# Editing a nanobody against a CUB domain of human cubilin

Target sequence: CGGELSGATGSFSSPGFPNRYPPNKECIWYIRTDPGSSIQLTIHDFDVEYHSRCNFDVLEIYGGPDFHSPRIAQLCTQRSPENPMQVSSTGNELAIRFKTDLSINGRGFNASWQAV

Starting nanobody, numbered sequentially along the chain: EVQLLESGGGEVQPGGSLRLSCAASGFTFSDYLMSWYRQAPGKQREWVSTIFTNGGTFYAESVKGRFTISRDNAKNTLYLQMSSLRAEDTAVYYCAALDSRPRGGRPSYRNGKYYWGQGTLVTVKP

Folding the sequences together gives this model.
């Protein structure tokens, strides 16, 4: 799971989506679009088992090339498909981390991006 | 003001095909990300496919290779060509539009606001 992603559009998902995601994983994606562009990321489906304070299963999105960049979003609460999350950057790079614990697993997530 | 009207649903045998359409009005169609969702009885509404303003397409794994999303910006119409239909594809299919116009300023996140159609029923007989 994870990898380096580029181009004007693309998609990625948790391992096993739409089946249950595995415990004890850390998936890392780096998205890079053409210089001068920004990124609009849409999370279409997010079914991650909730636990308070985001201490277990979490999806984090950073607005830059690495995890020293500012964190734009932290998602750890199940969302209905009718309420997608949109994430916008100002630069052409995102760093994304999906980290899972031993908790009961949901279906995970599916996301796509577009350079704007 | 914003209207999305789905059509093309109906009954079909397993392995069959249908083409869904969604006529849009009340907004600048070419500025919107367009999606199909579906809801089977007693289940949550689930994402099926998305087409971006630049024409890029993405699909849920359960429909990849069987469904094709497309748009005609001149006709303000979204399409879903469905083939190799299975009983588990039985659902009400909803057209959805999401404002994807560029936003200046800071990095941000927000709840997206979909505009929804009323849905069209697809029934795949057992």
């Amino acid at each position: 799971c994870g990898g380096e992603l580029s181009g004007a559009t693309g998609s990625f998902s948790s391992p096993g989506f739409p089946n249950r995601y595995p415990p004890n994983k850390e998936c890392i994606w780096y998205i890079r679009t053409d210089p001068g562009s920004s990124i609009q990321l849409t999370i279409h489906d997010f079914d991650v088992e909730y636990h308070s304070r985001c201490n277990f299963d979490v999806l984090e999105i950073y607005g830059g090339p690495d995890f020293h960049s500012p964190r734009i979003a932290q998602l750890c609460t199940q969302r209905s498909p009718e309420n997608p999350m949109q994430v916008s950057s100002t630069g052409n790079e995102l760093a994304i981390r999906f980290k899972t614990d031993l908790s009961i697993n949901g279906r995970g997530f599916n996301a796509s991006w577009q350079a704007v | 003001e914003v209207q999305l009207l789905e059509s093309g649903g109906g009954e079909v045998q397993p392995g069959g095909s249908l083409r869904l359409s969604c006529a849009a009005s009340g907004f600048t169609f070419s500025d919107y990300l367009m999606s199909w969702y579906r809801q089977a009885p007693g289940k949550q509404r689930e994402w099926v496919s998305t087409i971006f303003t630049n024409g890029g397409t993405f699909y849920a794994e359960s429909v990849k290779g069987r469904f094709t999303i497309s748009r005609d910006n001149a006709k303000n119409t979204l399409y879903l060509q469905m083939s190799s239909l299975r009983a588990e594809d039985t659902a009400v299919y909803y057209c959805a539009a999401l404002d994807s116009r560029p936003r200046g300023g800071r990095p941000s996140y927000r709840n997206g606001k979909y505009y929804w159609g009323q849905g069209t029923l697809v029934t795949v007989k057992p």

All structures and binding outcomes described here are computed predictions, not measurements.

## 1. Y109M

In the binder's CDR3, Y109 rests against target residues I72, A73, M85 and V87. What happens when flexible methionine replaces its ring?

Result: Predicted binding is essentially unchanged, so the starting design remains the incumbent, the best so far. M109 keeps all these contacts except I72, suggesting that this hydrophobic patch does not require an aromatic partner.

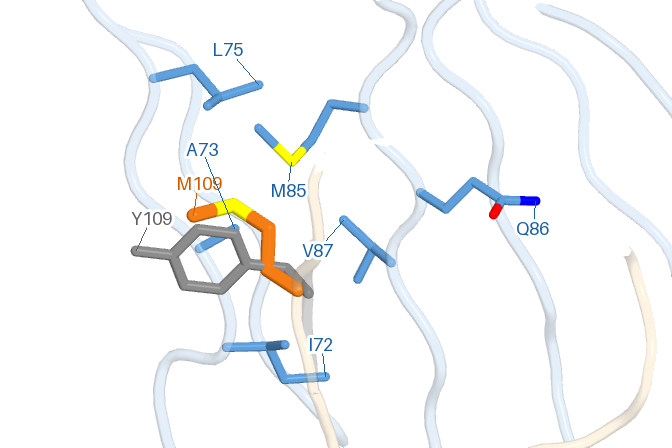
Y109M beside I72, A73, M85 and V87, with the old side chain gray, the new one orange and target residues blue. Throughout, dashed lines are the polar contacts of just the one model drawn; the discussion ignores those that don't recur across predictions.

## 2. S100T and G112N

In CDR3, S100 grazes target Q40, while G112 forms a backbone hydrogen bond with target P84. How do two larger polar residues fare?

Result: The prediction is about level, and the incumbent stays. T100 packs against target Q86 and N112 hydrogen-bonds to it, but the P84 bond disappears. Q86 also loses its packing with binder L98 and a hydrogen bond from binder R110, so gains and losses may cancel.

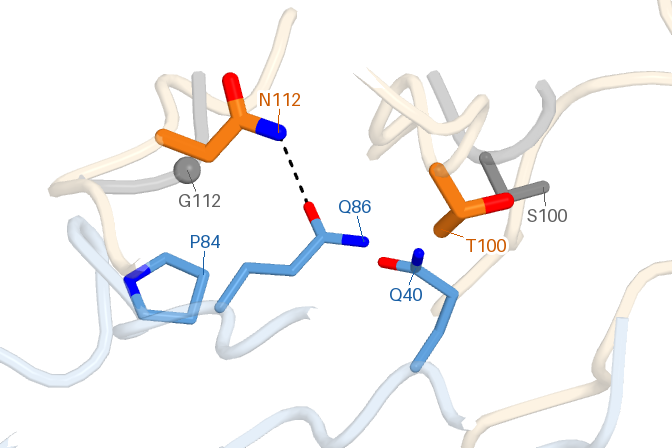
G112N and S100T near target Q40, P84 and Q86.

## 3. F52L

F52 in CDR2 lies across target T9, S112, W113 and Q114. What does a smaller hydrophobic side chain do here?

Result: The modelled interaction gets stronger, and this mutant becomes the incumbent. L52 touches only T9 and Q114. Leucine may fit these strands more comfortably, though the contacts alone do not explain the gain.

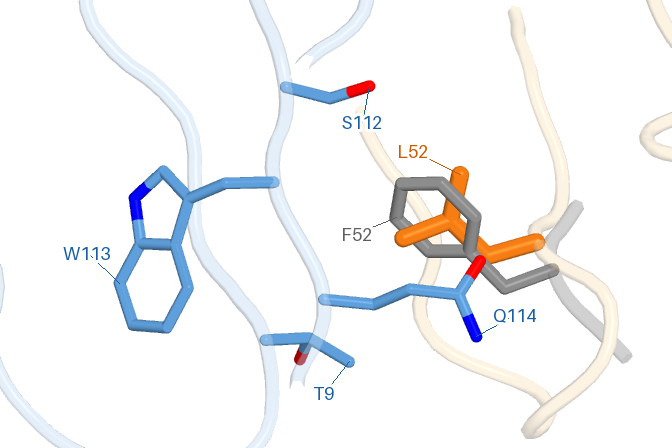
F52L against target T9, S112, W113 and Q114.

## 4. P107Q and R110Y

In CDR3, P107 touches target I72 and T90, and R110 lies against target Q86, pairing with its backbone. What follows from glutamine and tyrosine at these positions?

Result: The pair is computed to be favorable and is carried forward. Q107 additionally reaches target G63 and S89. Y110 preserves the backbone pairing and hydrogen-bonds to target Q40, while binder R103 gains a backbone hydrogen bond to target S88. The broader contact probably helps, but neither edit can be credited alone.

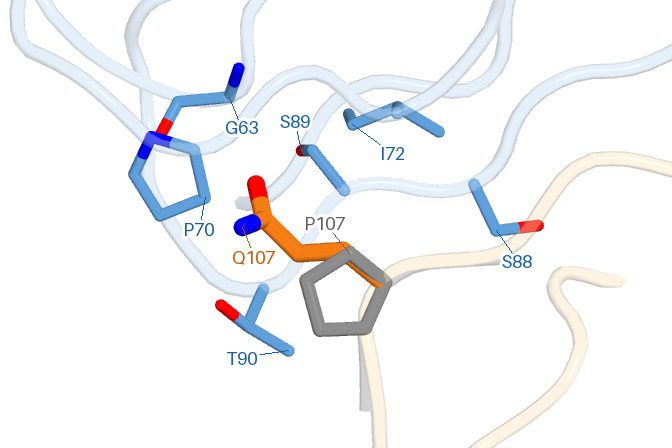
P107Q among target G63, I72, S89 and T90.

## 5. L33I

L33 in CDR1 sits against target H44. Does it matter if its isomer takes its place?

Result: The mutant comes out behind in the prediction and is dropped. I33 loses H44 and only brushes target T42, and binder N54, D99 and R103 also lose contacts. Branching closer to the backbone may keep isoleucine from reaching the histidine ring.

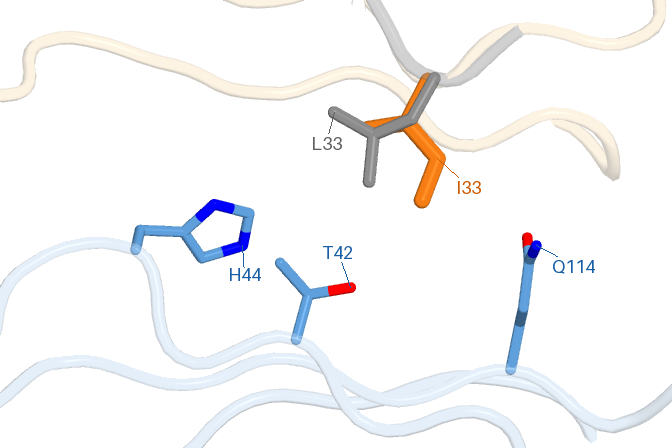
L33I near target T42, H44 and Q114.

## 6. S100T and S108L

In CDR3, S100 lightly touches target Q40, Q86 and Q114, and S108 pairs with the backbone of target S88. What if both serines grow?

Result: The edits are predicted to diminish binding sharply, so both serines stay. L108 retains the backbone bond, but binder N54, F58 and D99 lose contacts. Since S100T was tolerated in mutant 2, leucine's bulk is the likelier cause, although it is never tested alone.

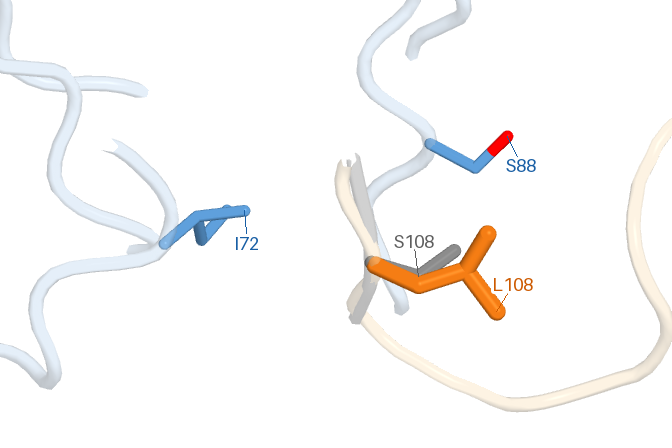
S108L beside target I72 and S88.

## 7. N54D and G105P

N54 in CDR2 hydrogen-bonds to the backbone of target A8 and touches target Q114, while G105 in CDR3 skims target T90. How does the complex respond to aspartate and proline?

Result: The pair is computed to be strongly unfavorable and is discarded. No reliable binding arrangement emerges. Aspartate lacks asparagine's hydrogen-bond donor and proline restricts the backbone, so either could be responsible.

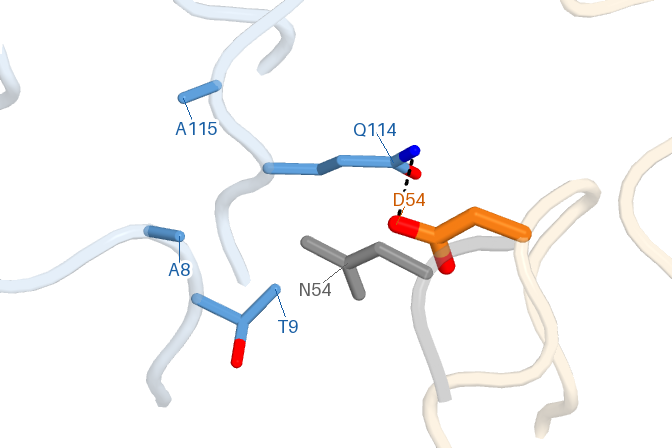
N54D near target A8, T9 and Q114.

## 8. N54E and F58M

Alongside N54 and its contacts with target A8 and Q114, CDR2 places F58 over target T9, G10, S11 and S112. What do glutamate and methionine bring?

Result: The modelled interaction gets weaker, and the incumbent stands. E54 loses the A8 bond and scarcely reaches Q114. M58 gives up T9 and G10 and meets target H44, which binder T50 no longer touches. Losing either the amide or the flat ring could explain the decline.

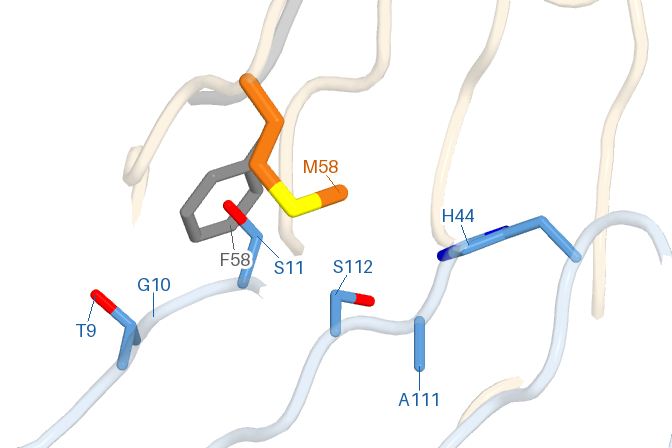
F58M with target T9, G10, S11, H44 and S112.

## 9. T50L

T50 in CDR2 leans on target H44. How does a larger, nonpolar side chain compare?

Result: Computed binding hardly moves, so threonine stays. L50 still contacts H44, while binder F58 loses target S112. The threonine hydroxyl appears dispensable, but added bulk brings no evident benefit.

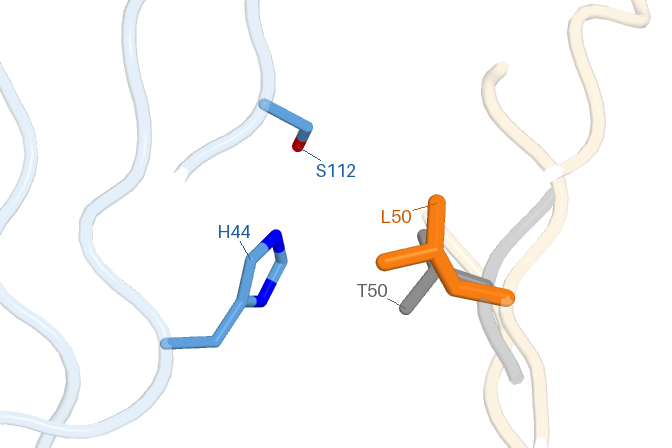
T50L beside target H44 and S112.

## 10. R103N and Y109R

In CDR3, R103 makes a backbone hydrogen bond to target S88, and Y109 covers target I72, A73 and M85. What happens when the positive charge moves from one position to the other?

Result: This mutant falls far behind in the prediction and is set aside. It cannot be placed on the target with confidence. A charge against the hydrophobic patch is a plausible cause, though R103N may contribute.

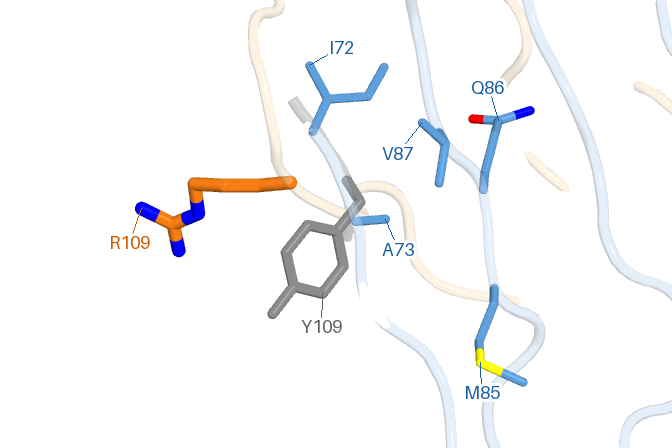
Y109R near target I72, A73, M85 and V87.

## 11. T53Y, N54M and G56Y

In CDR2, T53 hydrogen-bonds to target Q114, N54 bonds to target A8, and G56 grazes target T9. What is the effect of enlarging all three?

Result: Predicted binding drops steeply, and none of the edits is kept. With no dependable model of the complex, the cause is uncertain, but lost hydrogen bonds and crowding are both possible.

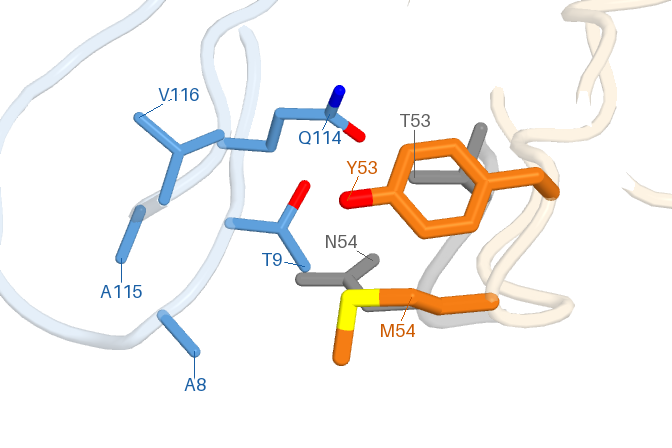
N54M and T53Y near target A8, T9 and Q114.

## 12. Y109H

Y109 in CDR3 still rests on target I72, A73 and M85. How does a smaller, more polar ring fare?

Result: The edit is computed to be neutral, leaving the incumbent in place. H109 keeps A73 and M85 and trades packing against I72 for a hydrogen bond to its backbone, apparently an even exchange.

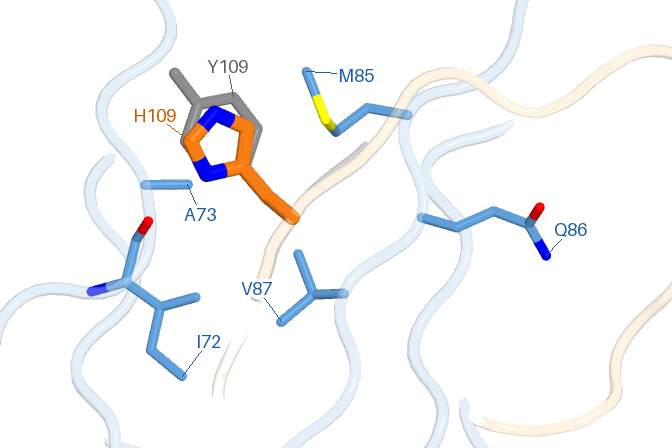
Y109H against target I72, A73 and M85.

## 13. L98T, R101H and P102D

Within CDR3, L98 contacts target P84 and Q86, R101 brushes target Q40, and P102 meets target V116. What comes of replacing them together?

Result: The modelled interaction gets much weaker, and the mutant is rejected. Its position on the target is unresolved. Polar replacements for leucine and proline may spoil nonpolar packing or reshape the loop, but the three effects cannot be separated.

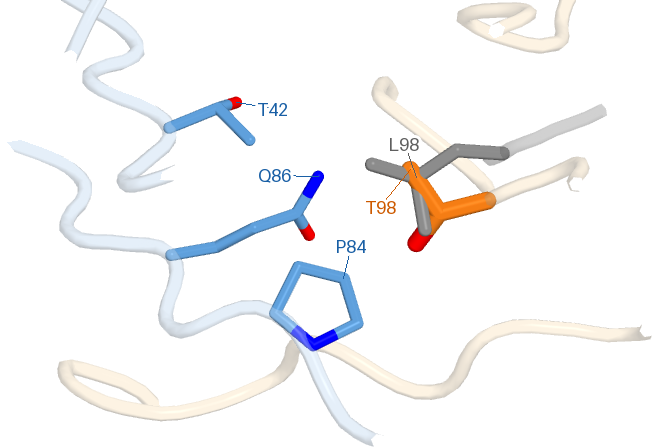
L98T near target T42, P84 and Q86.

## 14. S100N and Q107P

In CDR3, S100 only skims target Q40, Q86 and Q114, while Q107 touches target G63, I72, S89 and T90. What happens with asparagine at 100 and proline restored at 107?

Result: The edits are predicted to boost binding, giving a new incumbent. N100 hydrogen-bonds to target T42, Q86 and Q114, while P107 keeps just I72 and T90. An amide that both donates and accepts hydrogen bonds plausibly suits this polar cluster, though proline's rigidity may also help.

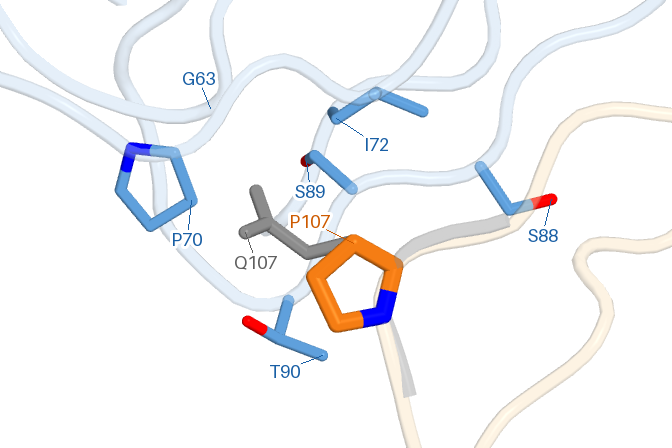
Q107P among target G63, I72, S89 and T90.

## 15. D31N, T50V and R106K

D31 in CDR1 has no lasting target contact, T50 in CDR2 touches target H44, and R106 in CDR3 grazes target S88 and T90. What do three conservative edits add up to?

Result: The mutant comes out ahead in the prediction and is kept. N31 still lacks a steady partner, K106 brushes T90, and V50 holds H44, now joined by framework residue W47. Better packing around the histidine may contribute, but no edit is isolated.

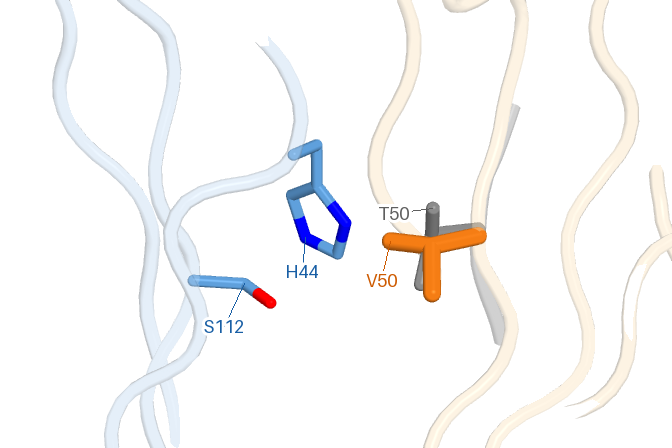
T50V beside target H44 and S112.

## The final design

The best design overall is mutant 15: EVQLLESGGGEVQPGGSLRLSCAASGFTFSNYLMSWYRQAPGKQREWVSVILTNGGTFYAESVKGRFTISRDNAKNTLYLQMSSLRAEDTAVYYCAALDNRPRGGKPSYYNGKYYWGQGTLVTVKP

It carries D31N, T50V, F52L, S100N, R106K and R110Y. Its predicted binding is far better than the starting design's, with moderate confidence in the modelled interface.

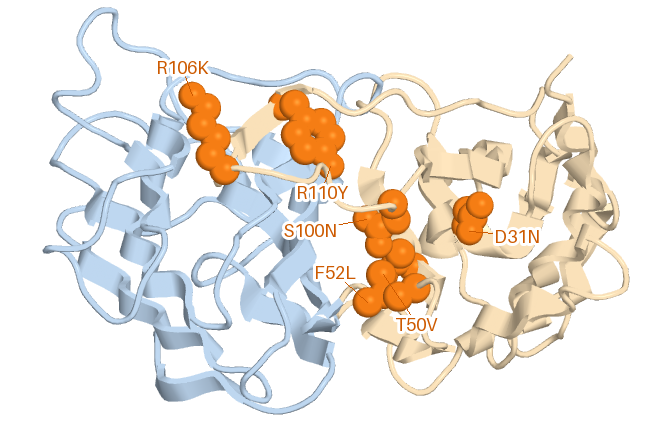
The final complex, with the target pale blue, the binder pale orange and side chains that differ from the start as orange spheres.

## What this target wants from a binder

The predictions favor a CDR3 whose residues 108, 110 and 112 pair with the backbone of target S88, Q86 and P84. Around this core, the best design uses hydrogen-bonding side chains at binder positions 100 and 110, and nonpolar ones at 98 and 102. At 109, tyrosine, methionine and histidine serve about equally against the target's hydrophobic patch.

Elsewhere on the binder, they favor leucine at 33 and accept threonine, valine or leucine at 50, both facing target H44. They prefer leucine to phenylalanine at 52, with small polar residues retained at 53 and 54 near target Q114 and an aromatic ring at 58.

The predictions argue against isoleucine at 33. Less certainly, because the edits came in groups, they discourage acidic residues at 54, bulk at 53, 56 or 108, polar replacements at 98 and 102, proline at 105 and arginine at 109.